# Shaping an antibody against a PqqD family chaperone

Our target was a lasso peptide biosynthesis PqqD family chaperone from Actinomyces: MANKKAAPLRVQTDYGEVALAPKSGKYWHLNSTAAQILDELQSGGDARSATDALVATYGISAEQASRDVASTIASLHREGLV

Our starting binder was this antibody Fv: VH: EVQLQQSGPELVKPGASVKMSCKASGYTSTSEVMHWVKQKPGQGLEWIGYIWIDTGYTKYNEKFKGKATLTSDKSSSTAYMELSSLTSEDSAVYYCARGSIFEYWGQGTLVTVSA VL: DIVMTQSPATLSVTPGDRVSLSCRASQSVGNKLHWYRQKSHESPRLLIKYATVLESGIPSRFSGSGSGSDFTLSINSVEPEDVGVYYCQNRRRGQLTFGSGTKLEIK

Structure prediction before any mutation:
């Protein structure tokens, strides 16, 4: 399940939201899509629920949302954020 | 469809502990997360926390840390909640709910704490 | 913490009425707002997800609107089976909060 690691530290700043990876100590600015996907994972969701959230938020197709979720989760995993 | 069967009502004394169960049956495409919710008589709903049944990973509402302990048994698709150091404030119906947006709910377990 | 304020606390109506139930968040929750109905002596049931999306199997007389901090659930023509308590719920950063509820009654 996507939410098996310790949750990253999340901070709202004047320039948007920032997440801190506990393994690397690096930080990333979260765009709204990535922030929404991370919110779903932290709330007990998974790739499917994150896909549903993007469809509801942006009105894109389920197929496009699924691809965006998969790509974003892969990126978050690579950076140690999930 | 997914069904959630909760354990029966409990009548317990102050200071004791109680452990209740929620068994999931049926297959669905929703996640294997199980949420727990408290509802005192005549009152609203309060989120306690969740557990991923297959891994045992938990997250708690800070208000319930130290009060509630969530565990699971992957082989039986069962989630458990133990409430400790019971007081009259713990008298409530406790629901389990499955899915990230609470798509499926159990029937509730009534806990009555009485001297 | 985000406080979810629902109004009115109780709403008494006649079948066929159009009704609106309000939910206000103390901070913006975007579209992370869900609506549930709990009938007497029953478990809650999901009605509307992500503020505006009707859950499968829910009658089309129900609708949701709003975003950010102000949300509305509407029932276009109330039926006797619609009695119960309606709760909004927000989800933010892994914390989940229900509103205080609106009780819908038939006169």
């Amino acid at each position: 399940m996507a939410n098996k690691k310790a949750a990253p530290l999340r901070v709202q700043t004047d320039y948007g939201e920032v997440a801190l990876a506990p393994k690397s100590g690096k930080y990333w600015h979260l765009n709204s899509t990535a922030a929404q996907i991370l919110d779903e994972l932290q709330s007990g969701g998974d790739a499917r629920s994150a896909t549903d959230a993007l469809v509801a938020t942006y009105g894109i197709s389920a197929e496009q949302a699924s691809r965006d979720v998969a790509s974003t989760i892969a990126s978050l995993h690579r950076e140690g954020l999930v | 469809e997914v069904q959630l069967q909760q354990s029966g009502p409990e009548l317990v004394k102050p200071g004791a502990s109680v452990k209740m169960s929620c068994k999931a049956s049926g297959y669905t495409s929703t996640s294997e997360v199980m949420h727990w919710v408290k509802q005192k008589p005549g009152q609203g709903l309060e989120w306690i926390g969740y557990i991923w049944i297959d891994t045992g990973y938990t997250k708690y509402n800070e208000k319930f840390k130290g009060k509630a302990t969530l565990t699971s048994d992957k082989s039986s698709s069962t989630a458990y909640m133990e409430l400790s150091s019971l007081t009259s404030e713990d008298s409530a119906v406790y629901y389990c709910a499955r899915g990230s947006i609470f798509e499926y709910w159990g029937q509730g377990t009534l806990v009555t704490v009485s001297a | 913490d985000i406080v979810m304020t629902q109004s009115p606390a109780t709403l008494s109506v006649t079948p066929g009425d159009r009704v609106s139930l309000s939910c206000r968040a103390s901070q913006s929750v975007g579209n992370k707002l869900h609506w549930y109905r709990q009938k007497s002596h029953e478990s809650p049931r999901l009605l509307i997800k992500y503020a505006t999306v009707l859950e499968s199997g829910i009658p089309s007389r129900f609708s949701g609107s709003g975003s950010g901090s102000d949300f509305t659930l509407s029932i276009n023509s109330v039926e006797p089976e619609d009695v119960g308590v309606y709760y909004c719920q927000n989800r933010r950063r892994g914390q989940l909060t229900f509103g205080s509820g609106t009780k819908l009654e038939i006169k």

The site centred on the target's loop from Ser43 to Asp46 and its flanking helices, with Asp39 and Glu40 on one side and Arg48, Ala53 and Ala56 on the other. Strand residues, including Arg10 and Glu17, completed it.

All structures and binding outcomes here were predicted by computer, not measured. Numbering runs sequentially along each chain, VH and VL, without an antibody numbering scheme.

## 1. VH position 100

We began with alanine in place of VH Ser100, in CDR-H3, and there was reason to expect stronger binding. The starting antibody could not be placed reliably on the target. This candidate could, with the alanine grazing target Ser43, Gly44, Gly45 and Ser49. A methyl group may have suited that close approach better than a hydroxyl, which needs a polar partner. This became the running best.

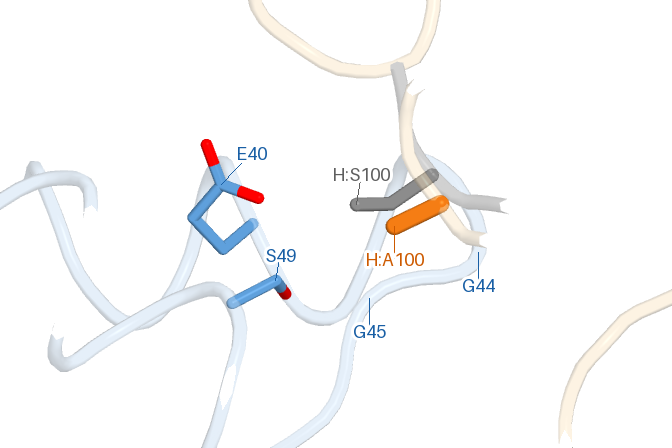
Alanine (orange, new) in place of VH Ser100 (gray, old), with target Glu40, Gly44, Gly45 and Ser49 in blue. Only one of the repeated predictions is pictured each time, with dashes for its possible hydrogen bonds; the description keeps to bonds found in a majority of the models.

## 2. VH positions 50 and 59

When valine in place of VH Tyr50 and glycine in place of VH Lys59 were introduced into CDR-H2, predicted binding declined. The tyrosine had rested against target Ser43 and Gly44, and the lysine had hydrogen-bonded to the backbone of target Gln42. With both shortened, no dependable pose emerged. Either loss could have been responsible, and neither substitution was kept.

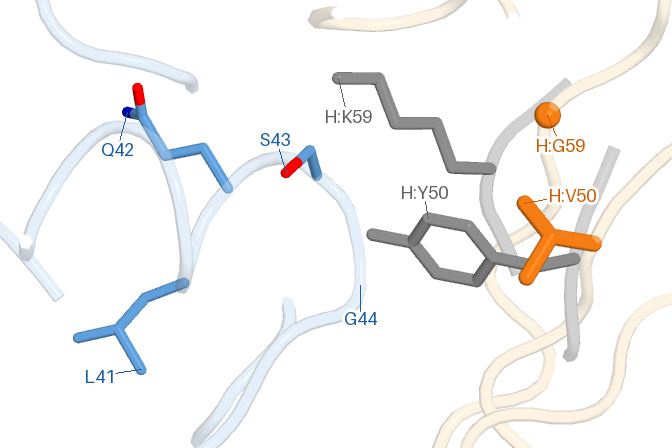
Valine and glycine in place of VH Tyr50 and Lys59, with target Leu41 through Gly44.

## 3. VL position 31

With tyrosine in place of VL Asn31, in CDR-L1, the target was predicted to be engaged worse than by the running best. A hydrogen bond to target Thr57 gave way to simple packing. Contacts with target Asn3, Gln42 and Ser43 also disappeared elsewhere, suggesting that the bulky ring had shifted the antibody. Asparagine stayed.

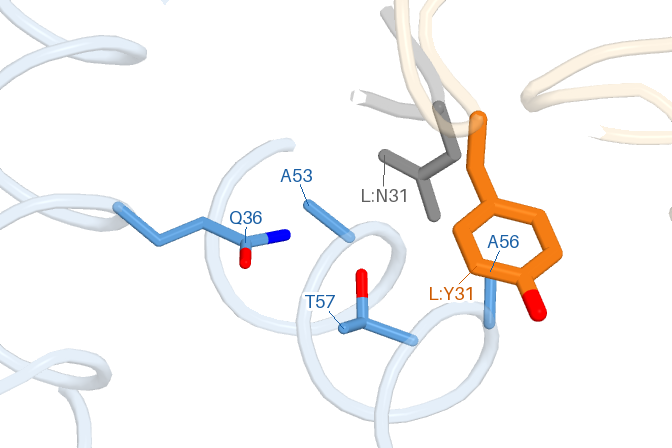
Tyrosine in place of VL Asn31, with target Gln36, Ala53, Ala56 and Thr57.

## 4. VH position 30

There was reason to expect that tyrosine in place of VH Thr30, in CDR-H1, made binding much weaker. Threonine had hydrogen-bonded to target Arg48, whereas the candidate had no convincing position on the target. Both side chains carry a hydroxyl, but tyrosine holds it much farther out, perhaps too far here. Threonine was retained.

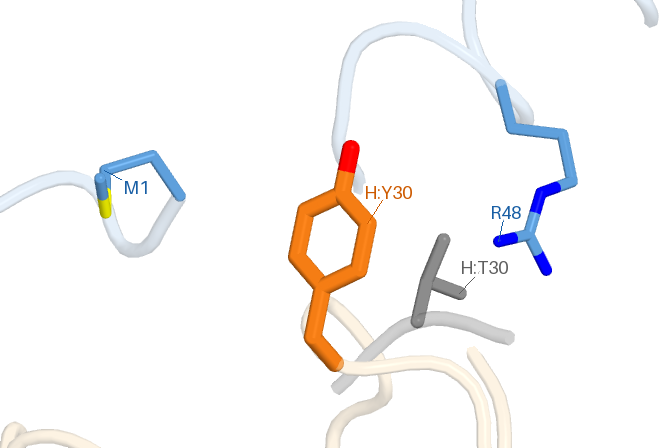
Tyrosine in place of VH Thr30, laid onto the earlier pose, with target Met1 and Arg48.

## 5. VH position 32 and VL position 50

When arginine went in place of VH Glu32, in CDR-H1, and lysine in place of VL Tyr50, in CDR-L2, computed binding fell sharply. The pose became uncertain. The glutamate had made no lasting contact, but the tyrosine had hydrogen-bonded to target Glu40 and the Ser49 backbone while lying against Asp52, Ala53 and Ala56. Losing that ring was a plausible cause, though the pairing left it unproven. Both substitutions were dropped.

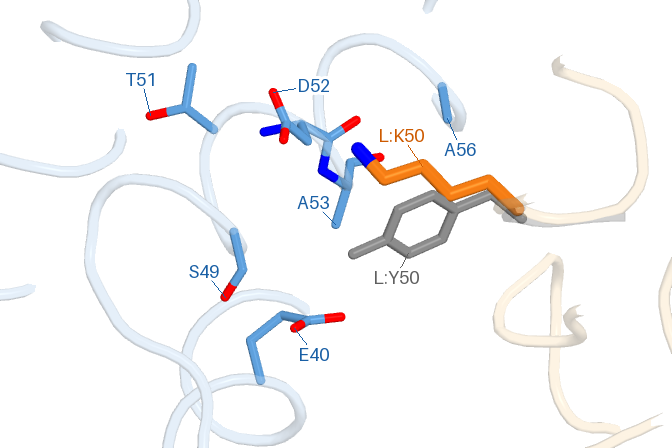
Lysine in place of VL Tyr50, laid onto the earlier pose, with target Glu40, Ser49, Asp52, Ala53 and Ala56.

## 6. VH position 29

With leucine in place of VH Ser29, in CDR-H1, modelled engagement was worse than for the running best. Serine had only brushed target Arg48, yet its replacement left no trustworthy pose. So faint a contact hardly explained the result, although the larger side chain might have disturbed the antibody's loop. Serine stayed.

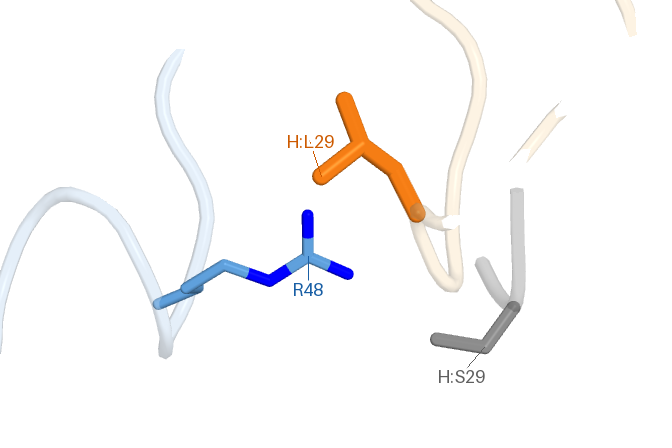
Leucine in place of VH Ser29, laid onto the earlier pose, with target Arg48.

## 7. VH position 32

Glutamine in place of VH Glu32 was expected to make binding neither stronger nor weaker. Neither side chain touched the target consistently, so the negative charge at this CDR-H1 position appeared dispensable. The running best still carried only the alanine substitution.

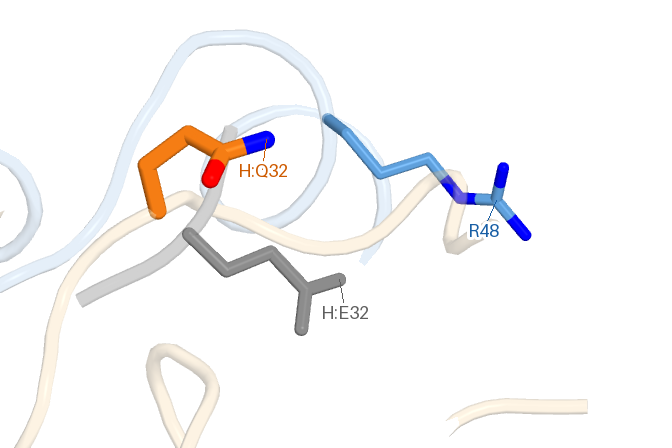
Glutamine in place of VH Glu32, with target Arg48.

## 8. VL position 32

When methionine was introduced in place of VL Lys32, in CDR-L1, predicted binding improved greatly. Lysine had formed a salt bridge with target Glu40. Methionine instead nestled against both Asp39 and Glu40, while VL Arg92 gained a salt bridge to target Asp39.

Why might giving up a charge pair help? Burying a charge means stripping away its water, a cost that a salt bridge does not always repay. A flexible, nonpolar side chain may have fitted more comfortably along the carbon portions of those acids. This candidate became the running best.

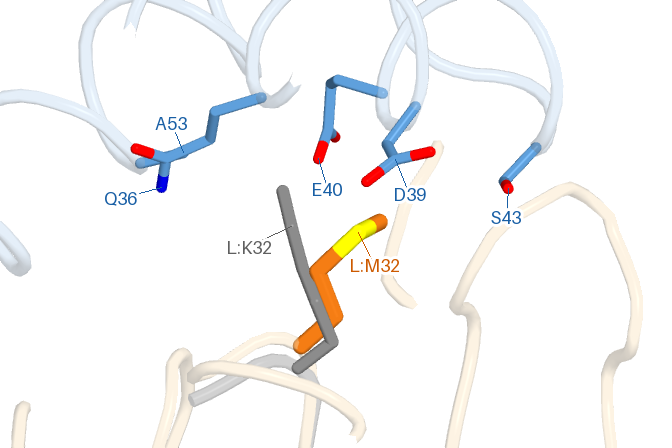
Methionine in place of VL Lys32, with target Gln36, Asp39, Glu40, Ser43 and Ala53.

## 9. VH positions 54 and 100

With glutamate in place of VH Asp54 and glutamine in place of VH Ala100, the target was predicted to be engaged less well. Neither acid at the CDR-H2 position made a stable contact. In CDR-H3, glutamine leaned on target Ser49 but gave up alanine's light contacts with Glu40 and the target loop.

Some contacts formed elsewhere, while VL Tyr50 lost its hold on target Ser49 and Asp52. Crowding by glutamine was possible, but the two substitutions were not separated. Neither was carried forward.

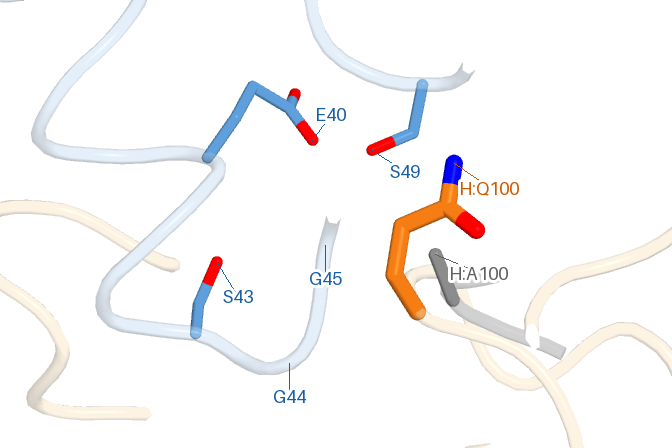
Glutamine in place of VH Ala100, with target Glu40, Ser43, Gly44, Gly45 and Ser49.

## 10. VL position 52

There was reason to expect that lysine in place of VL Thr52, in CDR-L2, left binding about the same. Neither residue held a contact with the target, so the added charge apparently found no partner. The running best was unchanged.

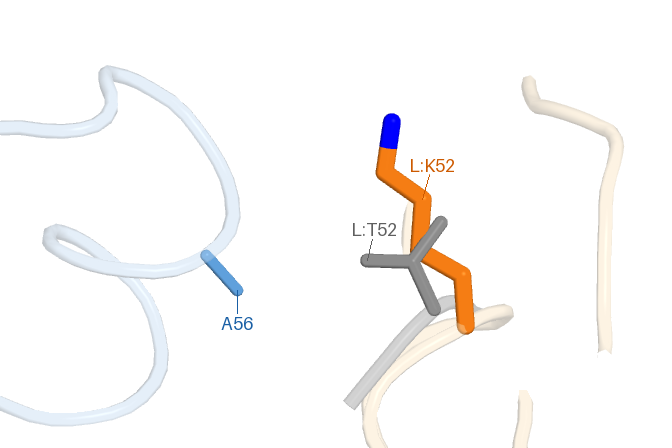
Lysine in place of VL Thr52, with target Ala56.

## 11. VL position 94

When lysine was introduced in place of VL Gly94, in CDR-L3, computed binding declined. The glycine backbone had hydrogen-bonded to target Ser43, while lysine found no regular partner. It also added a positive charge directly after three VL arginines, which may have unsettled the loop with nothing gained in return. Glycine stayed.

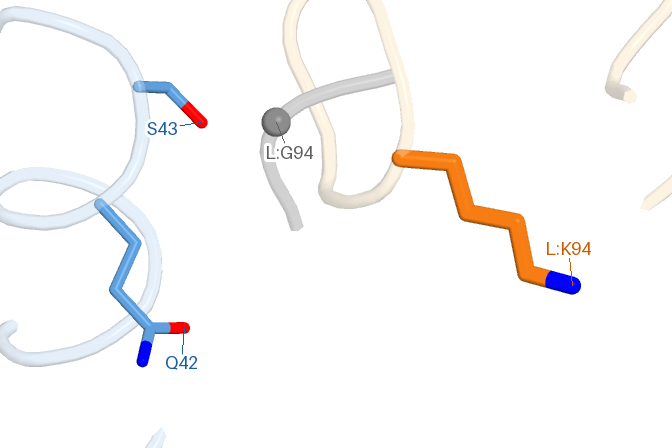
Lysine in place of VL Gly94, with target Gln42 and Ser43.

## 12. VH position 100

With glycine in place of VH Ala100, predicted engagement was worse than for the running best. Glycine still skimmed the target loop but no longer reached Glu40 or Ser49. Backbone-mediated hydrogen bonds linking VL Arg91 and Gly94 to target Ser43 also went, despite new contacts with target Ser43 and Asp46. Alanine was kept, its methyl group apparently filling a space that glycine left empty.

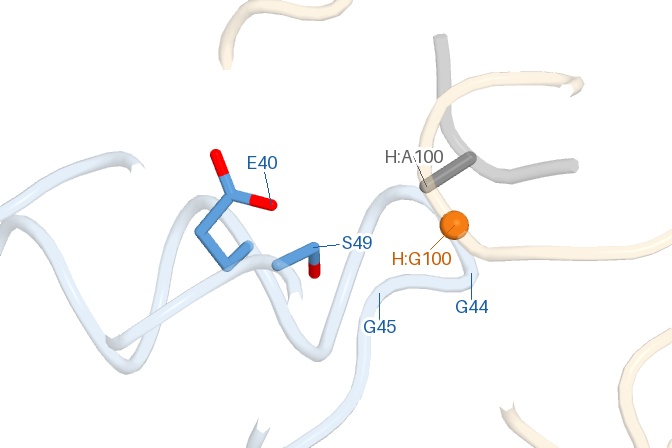
Glycine in place of VH Ala100, with target Glu40, Gly44, Gly45 and Ser49.

## 13. VL position 94

Aspartate in place of VL Gly94 was expected to leave binding neither stronger nor weaker. The backbone hydrogen bond to target Ser43 disappeared again, but aspartate settled against target Gln42. That bond alone therefore seemed not to explain the lysine result; the new packing or the opposite charge may have made the difference. The running best kept its glycine.

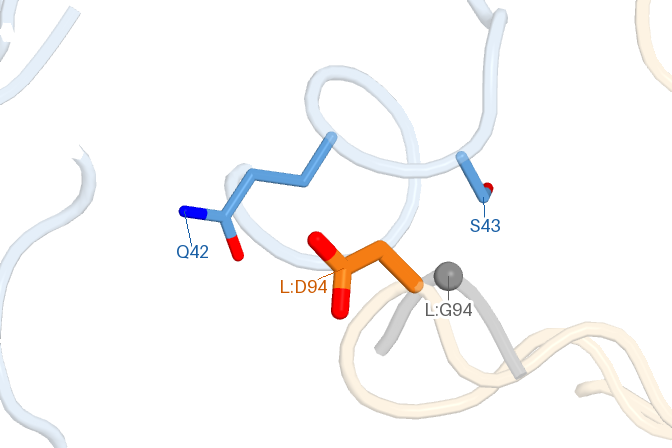
Aspartate in place of VL Gly94, with target Gln42 and Ser43.

## 14. VH position 52 and VL position 93

When arginine in place of VH Trp52 and phenylalanine in place of VL Arg93 were introduced together, predicted binding improved. In CDR-H2, tryptophan had lain against target Ala2, Gly44 and Gly45. Arginine instead hydrogen-bonded to the backbones of both glycines, which have no side chains to obstruct the approach.

In CDR-L3, the old arginine had formed salt bridges with target Glu17 and Asp39 but sat near the like charge of Arg10. Phenylalanine packed against Arg10 and bonded to Asp39 through its own backbone. Not everything looked favorable: VL Arg92 now approached target Arg10, and backbone-mediated bonds to target Ser43 were lost. Neither substitution could be credited alone, and both entered the running best.

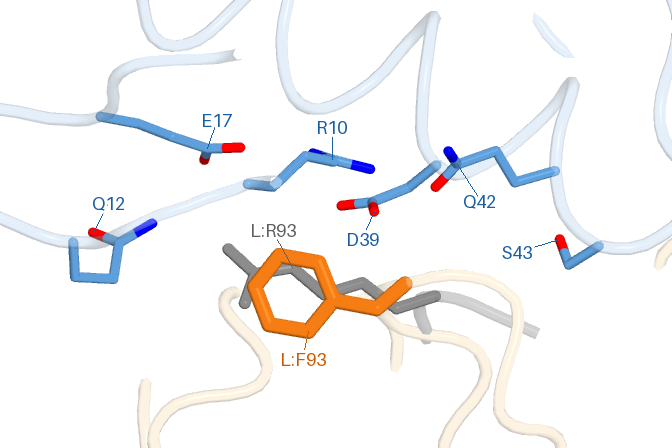
Phenylalanine in place of VL Arg93, with target Arg10, Gln12, Glu17 and Asp39.

## 15. VL position 91

With lysine in place of VL Arg91, in CDR-L3, the target was predicted to be engaged about as well as by the running best. Lysine still rested on target Ser43, but lacked arginine's hydrogen bond to it and the salt bridge to target Glu40. The contacts did not explain why those losses cost so little. Arginine stayed.

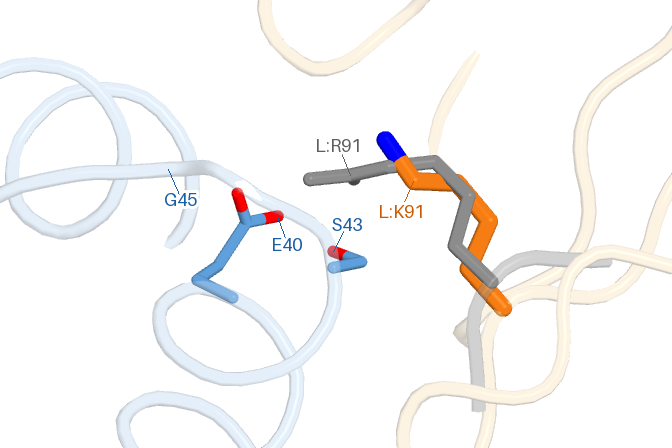
Lysine in place of VL Arg91, with target Glu40, Ser43 and Gly45.

## What the predictions favored

Candidate 14 was the best overall: VH: EVQLQQSGPELVKPGASVKMSCKASGYTSTSEVMHWVKQKPGQGLEWIGYIRIDTGYTKYNEKFKGKATLTSDKSSSTAYMELSSLTSEDSAVYYCARGAIFEYWGQGTLVTVSA VL: DIVMTQSPATLSVTPGDRVSLSCRASQSVGNMLHWYRQKSHESPRLLIKYATVLESGIPSRFSGSGSGSDFTLSINSVEPEDVGVYYCQNRRFGQLTFGSGTKLEIK

It carried VH Arg52 and Ala100 with VL Met32 and Phe93. Its interface was modelled confidently, and its predicted binding was far better than at the start.

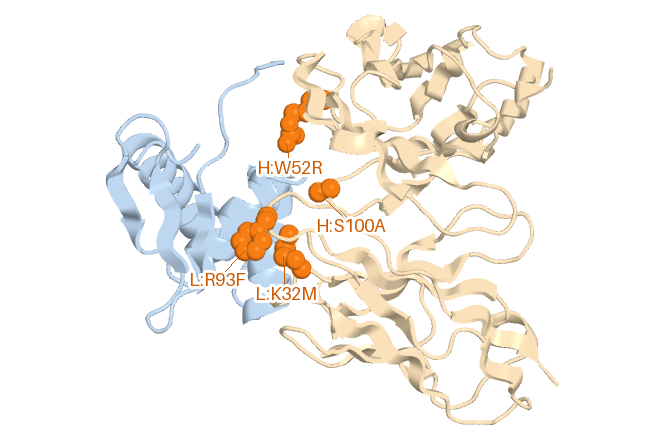
The final complex, with the target pale blue, the binder pale orange and side chains changed from the start as orange spheres.

So what did this target want? At its Ser43 to Gly45 loop, the predictions favored a close fit, with alanine at VH 100 preferred to serine or glycine. In the best design, VH Val33, VH Tyr50 and VL Leu96 supplied packing, while the long donors VH Arg52 and Lys59 reached the target backbone.

Along the helices, they favored nonpolar methionine at VL 32, compact, polar asparagine at VL 31, and designs retaining the ring and hydroxyl of VL Tyr50. Toward the strands, the favored arrangement put aromatic VL Phe93 against target Arg10, with VL Arg92 pairing with target Glu17 and Asp39. VL 91 accepted either arginine or lysine.

The predictions argued against bulky replacements at VH 29, VH 30 and VL 31, lysine at VL 94, and trimming VH Tyr50 and Lys59 together. They also cautioned against answering every target acid with a positive charge: at VL 32, beside target Glu40, they preferred packing to a salt bridge.